User: The target is ferredoxin-type protein NapF from Pseudomonadota, possibly just one domain of it.

Target sequence: MADGGGFDPGRRRVLFGRRRAERPALRPPWARAHDFTDLCTRCGACEAACAETIIVKGDGGFPTVDFRRGECTFCGACADACPQPIFDRTTRAWTAAPAVGRGCLTRAGVICQTCRDICPENAFSFVLVPHAAPRPVLDATRCTGCGACVSACPGEAITMEVRHGA

Starting minibinder: QSEEKIRKVRKLMIKELFNFMKFIKKNSKKMSKKEKEREMRKVHRKMKNLNKQVGGNLFYPLQSHLQIMKKFIQQQ

Here is the predicted structure of the unmutated complex.
Amino acid sequence: MADGGGFDPGRRRVLFGRRRAERPALRPPWARAHDFTDLCTRCGACEAACAETIIVKGDGGFPTVDFRRGECTFCGACADACPQPIFDRTTRAWTAAPAVGRGCLTRAGVICQTCRDICPENAFSFVLVPHAAPRPVLDATRCTGCGACVSACPGEAITMEVRHGA
Amino acid sequence: QSEEKIRKVRKLMIKELFNFMKFIKKNSKKMSKKEKEREMRKVHRKMKNLNKQVGGNLFYPLQSHLQIMKKFIQQQ
């Protein structure tokens, strides 16, 4: 554990606690949030079951979701494959929602509506702003958290962020 | 033209855009501006053909992708 804290992008892990920003791991859909690492045996069954291949090994070998690889289709295969009492399909699948960052091409005057076009729920609208092309605004009440907009964004500007209190 | 077919073709147009960006990024050091623009026109033509499959229903995405490709070349 020789990694130190710093500003180097390649050194994101901090051995001595939280620095700068804490990023909660994105777990598979319907996964229990607060006791996931206590229950998960890191068996890889959920990763193997995901037809969209968005479940990958994260920190500590625990499963995490990488929406740059694709979207969630809500098929439930990950939950069905897990032998532990981790998943609860009666709860909301995702507490994460897309956040549009500074890489959005509309900030550079490029007309782009890709996130709206790809969203099955039509959760993005576009508003006029000074000195830029119309910019995307999320209607979070329509968003399912599927992540389709992440891999489709040509500016790589959309991240899925876990919402507190959700 | 069904909404399902339009969405499927839209995904193919997005794939063509990403393939273009990867190609330019990989080869930028050995390509002139003219060569990059020729590749852009080739890809834009592919996207126009995709738009024909849905009766032109993706005209605005088509124009947006051209602008995105032009901007990407300038940044490379």
């Amino acid at each position: 554990m020789a990694d130190g804290g710093g500003f180097d992008p390649g050194r994101r892990r901090v051995l001595f606690g939280r620095r700068r920003a804490e990023r909660p791991a994105l777990r598979p859909p319907w996964a229990r949030a607060h006791d996931f690492t206590d229950l998960c045996t890191r068996c890889g069954a959920c990763e193997a079951a995901c037809a969209e291949t968005i479940i990958v090994k994260g920190d500590g070998g625990f499963p995490t979701v990488d929406f740059r690889r694709g979207e969630c289709t809500f098929c439930g295969a990950c939950a069905d494959a897990c032998p532990q009492p981790i998943f609860d399909r009666t709860t909301r699948a995702w507490t994460a929602a897309p956040a549009v960052g500074r890489g959005c091409l509309t900030r550079a005057g490029v007309i782009c509506q890709t996130c709206r076009d790809i969203c099955p729920e039509n959760a993005f609208s576009f508003v006029l702003v000074p000195h830029a092309a119309p910019r995307p605004v999320l209607d979070a009440t329509r968003c399912t958290g599927c992540g389709a907009c992440v891999s489709a964004c040509p500016g790589e500007a959309i991240t899925m962020e876990v919402r507190h209190g959700a | 033209q069904s909404e399902e077919k339009i969405r499927k073709v839209r995904k193919l147009m997005i794939k063509e855009l990403f393939n273009f960006m990867k190609f330019i990024k990989k080869n930028s050091k050995k390509m002139s501006k003219k060569e990059k623009e020729r590749e852009m026109r080739k890809v834009h033509r592919k996207m126009k053909n995709l738009n024909k499959q849905v009766g032109g229903n993706l005209f605005y995405p088509l124009q947006s992708h051209l602008q995105i490709m032009k901007k990407f070349i300038q940044q490379q």

Advisor: All structures and outcomes here are computed rather than measured, with each predicted complex judged at its interface.

User: The first trial is L17->I. The binder's L17, in helix 1, rests against the target's P154. What happens?

Advisor: Computed binding goes down sharply, and the binder has no reliable placement. Isoleucine is as large as leucine but branches nearer the backbone, so shape probably matters here.

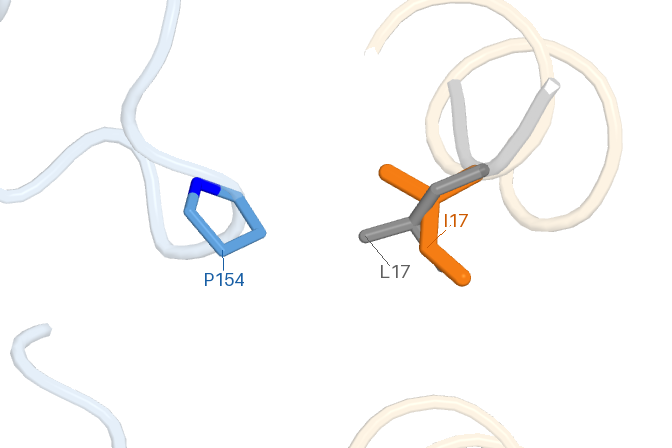
L17->I beside P154, with the old side chain in gray, the new one in orange and target residues in blue. Throughout, dashed lines are the polar contacts of just the one model drawn; the text follows the consensus of the predictions, so the two can differ.

User: What about F18->S? The binder's F18 lies against the target's A152, C153 and P154.

Advisor: The swap is predicted to be damaging. S18 keeps no consistent contact, and the binder's Q67 loses its hydrogen bond to the target's I111 backbone. Serine is probably too short to reach the patch.

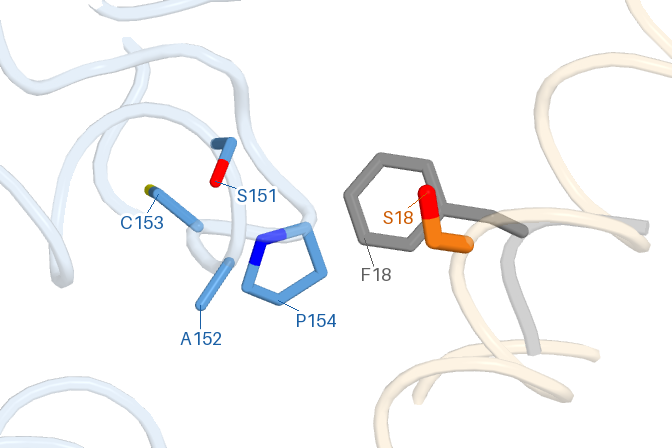
F18->S with the target's S151, A152, C153 and P154.

User: In helix 3, Q67 touches the target's V110 and hydrogen-bonds to the I111 backbone. How does Q67->L fare?

Advisor: It is inferior by the score, and its position on the target is uncertain. Leucine's side chain cannot make that hydrogen bond, which may explain the loss.

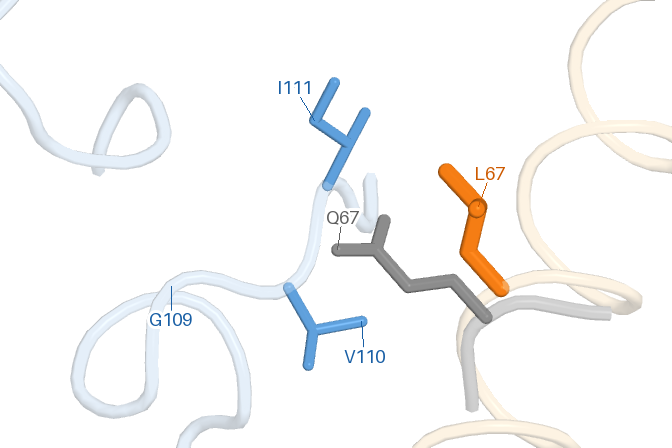
Q67->L with the target's G109, V110 and I111.

User: Next is L17->V, at the leucine touching the target's P154.

Advisor: Computed binding falls far below that of the start, with no dependable pose. Valine is shorter and branches early, so it may not meet the proline ring as leucine does.

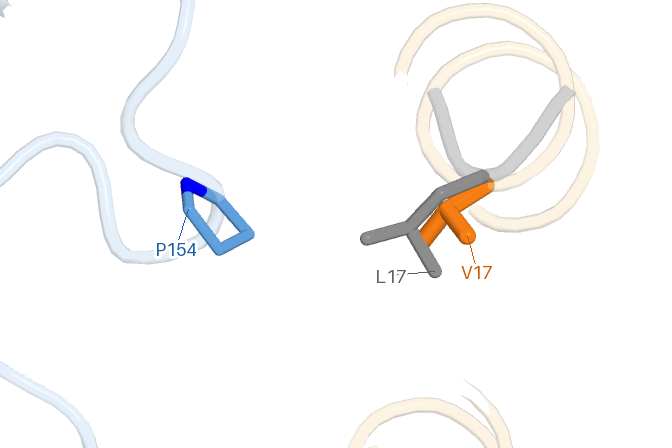
L17->V near the target's P154, with the variant laid onto the earlier design's pose.

User: And L17->M, at that same contact with P154?

Advisor: This is predicted to be very damaging, and the placement is again unreliable. Three hydrophobic replacements have fallen short, suggesting that leucine's particular shape counts for more than greasiness alone.

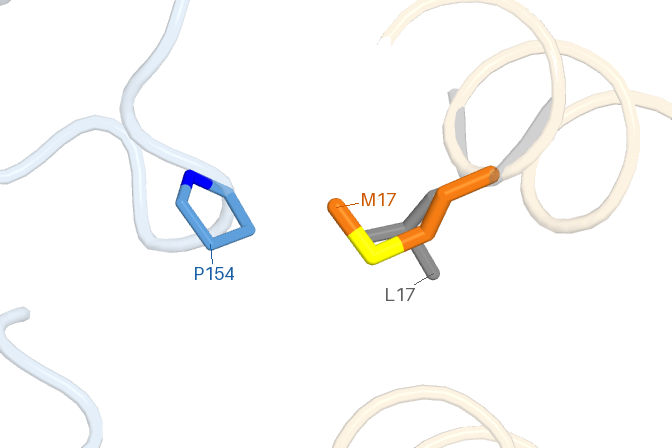
L17->M beside the target's P154.

User: What does F18->A do, replacing the ring that covers the target's A152, C153 and P154?

Advisor: It is far inferior by the score and yields no trustworthy pose. Like serine, alanine probably leaves too little side chain to span the gap.

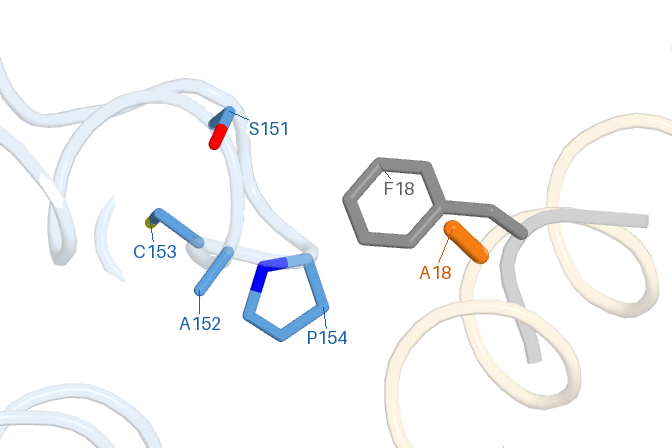
F18->A with the target's S151, A152, C153 and P154.

User: How about F18->R, facing that same stretch of the target?

Advisor: Computed binding goes up, making this the best design so far. R18 hydrogen-bonds to the backbone of the target's S151 and C153, lies against C153 and E156, and forms a salt bridge with E156. Arginine seems to supply the reach that the small residues lack, plus a charged tip suited to backbone carbonyls and a nearby acid.

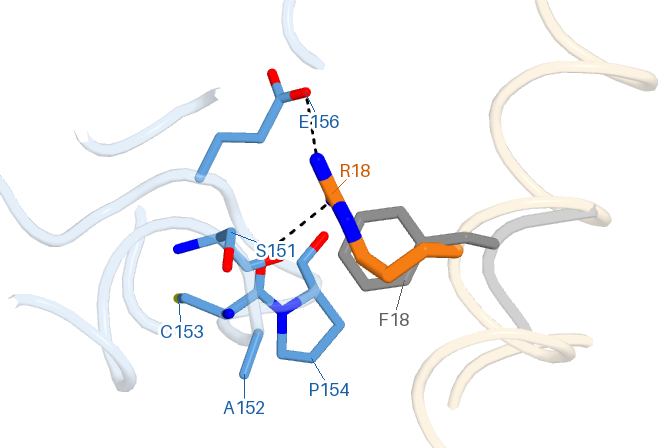
F18->R with the target's S151, A152, C153, P154 and E156.

User: With R18 kept, the next swap is K11->R. The binder's K11 forms a salt bridge with the target's E71 and touches I118.

Advisor: The change is predicted to be advantageous and carries forward. R11 keeps both contacts, while the binder's R18 adds one with the target's A152. Arginine's broader charged group may seat the helix better, though such similar contacts do not settle the reason.

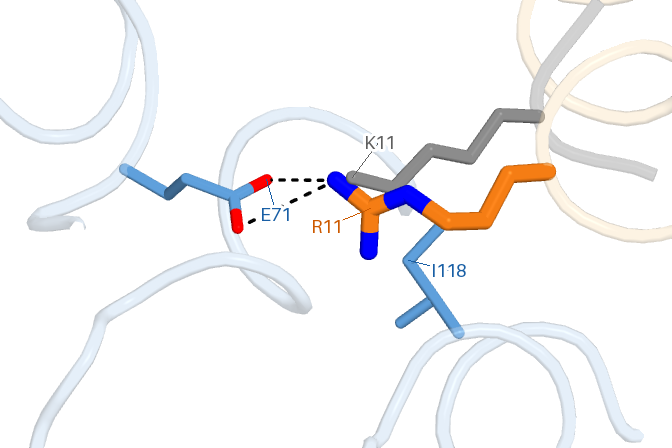
K11->R with the target's E71 and I118.

User: Then R11->Y, at the arginine now meeting the target's E71 and I118?

Advisor: Computed binding drops steeply. The binder adopts a different pose, in which Y11 has no lasting contact with the target. Lysine and arginine can both pair with an acid, so losing the positive charge is a likely cause.

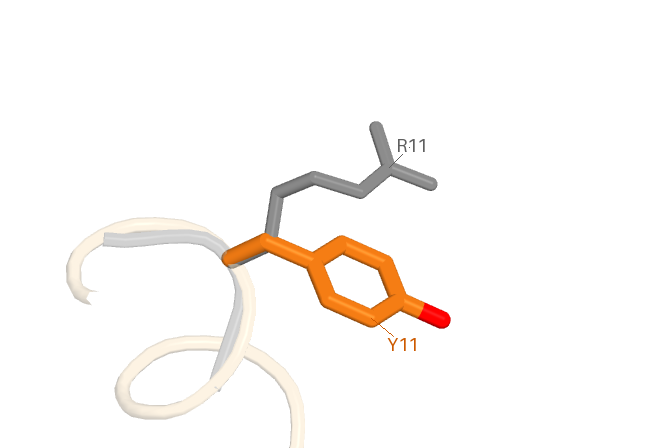
R11->Y, with the old binder laid onto the new pose and no target residue close enough to be drawn.

User: The binder's S64, in helix 3, hydrogen-bonds to the target's I111 backbone. What comes of S64->T?

Advisor: The variant is much inferior by the score to the best design so far, and cannot be placed with confidence. Threonine retains a hydroxyl, but its extra methyl may crowd the contact or sit poorly in the helix.

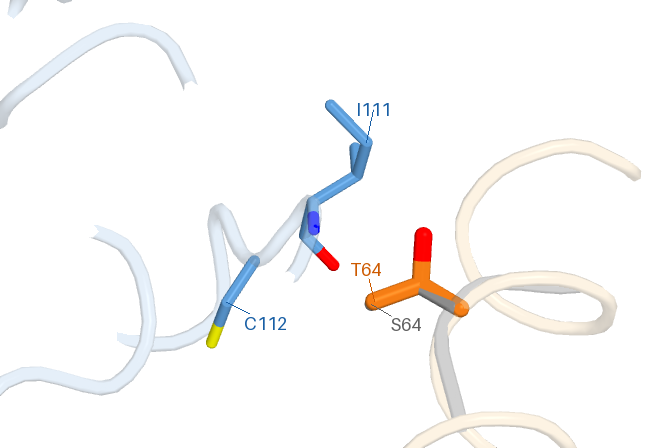
S64->T near the target's I111 and C112, with the variant laid onto the earlier design's pose.

User: Now M21->I + K71->Q. The binder's M21 touches the target's P154, and its K71 touches V110.

Advisor: Together they are predicted to be advantageous, and both stay. I21 meets the target's L105 as well as P154, while Q71 touches V110 and I111 and hydrogen-bonds to the I111 backbone.

The pose also shifts. The binder's R7 and R11 gain salt bridges with the target's E52, and R10 trades its packing against D117 for I118. R11 leaves I118, and I14 leaves T114. Wider hydrophobic contact and the added polar bonds could all help, so neither swap can take the credit alone.

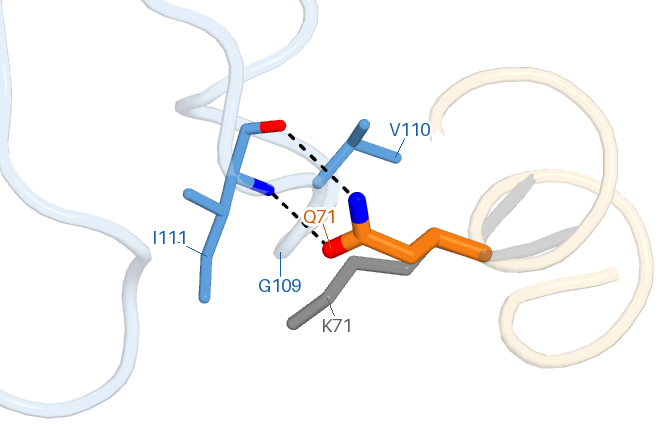
K71->Q with the target's G109, V110 and I111, the old binder laid onto the new pose.

User: What about I21->V, where the isoleucine spans the target's L105 and P154?

Advisor: Computed binding goes down. V21 holds on to L105 but loses P154. With one carbon fewer, it appears too short to bridge the two.

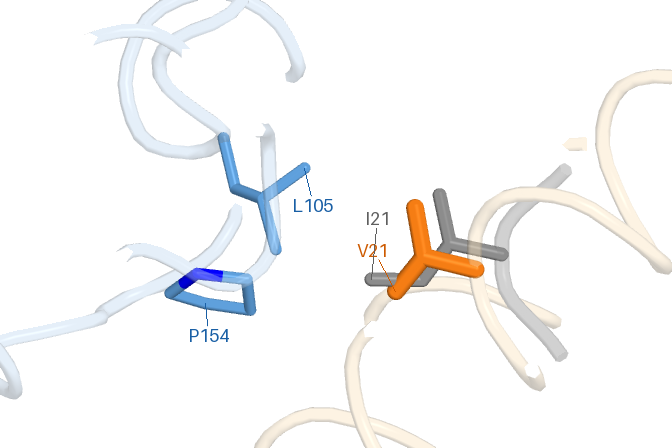
I21->V with the target's L105 and P154.

User: Near the start of helix 1, the binder's E4 sits close to the target's E52, another negative charge. How does E4->R do?

Advisor: It is superior by the score and becomes the best design so far. R4 forms a salt bridge with E52, plausibly turning repulsion into attraction. The binder's R11 gives up E52, instead hydrogen-bonding to the target's R69 backbone and resting on S151.

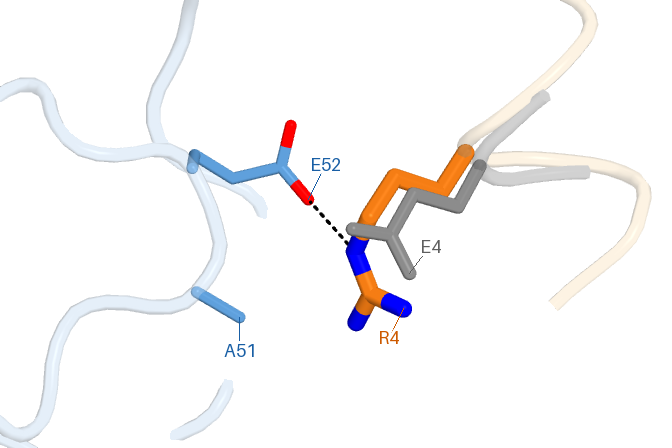
E4->R with the target's A51 and E52.

User: And R4->Y, at the arginine paired with the target's E52?

Advisor: The prediction marks it as damaging. Y4 lies against E52, and the binder's R11 resumes its salt bridge with that acid. A neutral ring apparently cannot substitute for a positive charge at position 4.

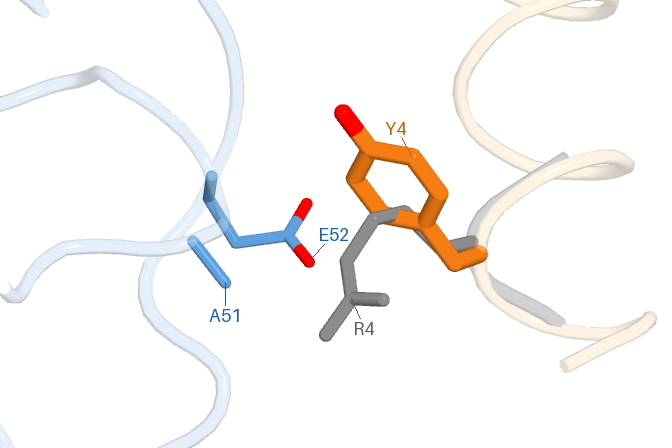
R4->Y with the target's A51 and E52.

User: Next comes K22->R + I68->T. The binder's K22 has a salt bridge with the target's E156, and its I68 nestles against V110 and C112.

Advisor: Computed binding goes down for the pair. R22 keeps the salt bridge, while T68 exchanges the hydrophobic contacts for a hydrogen bond to the target's I111 backbone.

Along helix 1, R7 moves from the target's E52 to E71 and I118, R10 loses its salt bridge with E71, and R11 loses its bond to the R69 backbone. The lost packing at position 68 is a plausible cause, but neither swap is tested separately.

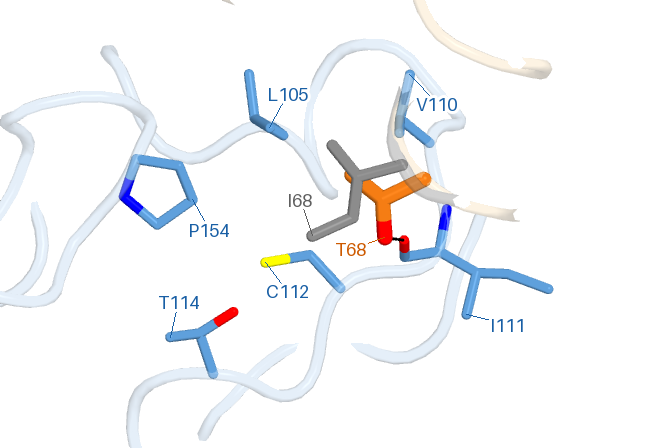
I68->T with the target's L105, V110, I111, C112, T114 and P154.

User: What of R4->L + L17->E? The binder's R4 pairs with the target's E52, and L17 sits on P154.

Advisor: This combination is predicted to be highly damaging. L4 only grazes E52, though E17 still touches P154. The binder's R7 and R10 lose their packing and salt bridge, respectively, with the target's E71, and R11 loses its bond to R69. Removing a charge pair and putting an acid against a nonpolar ring could both hurt, and their shares cannot be separated.

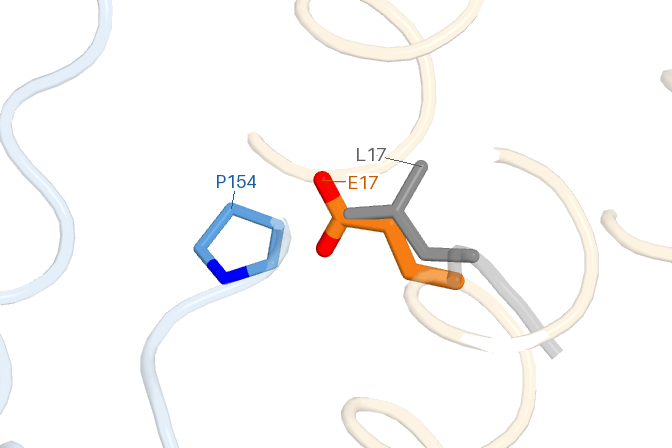
L17->E beside the target's P154.

User: Which design is best overall, and what does this target want?

Advisor: The best carries E4->R + K11->R + F18->R + M21->I + K71->Q. It is far superior to the start by the score, and its interface is predicted with confidence.

Final sequence: QSERKIRKVRRLMIKELRNFIKFIKKNSKKMSKKEKEREMRKVHRKMKNLNKQVGGNLFYPLQSHLQIMKQFIQQQ

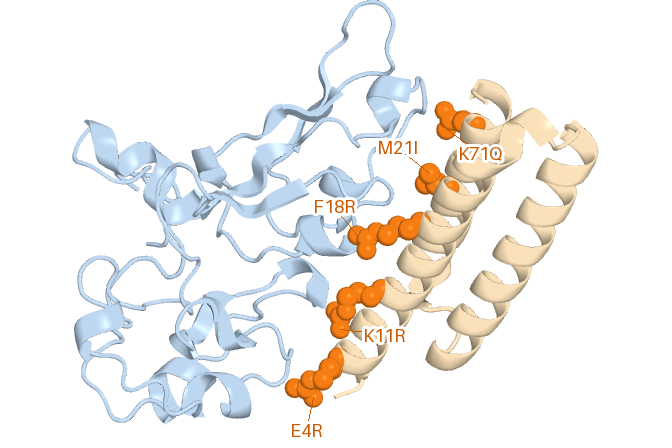
The whole final complex, with the target in pale blue, the binder in pale orange and the side chains that differ from the start as orange spheres.

The predictions favor positive side chains along helix 1, facing the target's acids. The binder's R4 and R7 pair with E52, R10 with E71, and K22 with E156. Arginine also suits positions 11 and 18, where it bonds to the target's backbone: R11 at R69, and R18 at V150, S151 and C153.

They also favor closely fitted hydrophobic residues, with the binder's I14 on the target's A152, L17 on P154, and I21 across L105 and P154. In helix 3, I68 covers V110 and C112, F72 meets L105 and V110, and Q75 touches G109, while the amide of Q71 bonds to the I111 backbone.

The predictions argue against an acid or tyrosine at binder position 4, tyrosine at 11, small residues at 18, valine at 21, and every replacement tried for L17. S64 and Q67 also seem best left alone, although their contacts are seen in earlier designs and not in the final pose.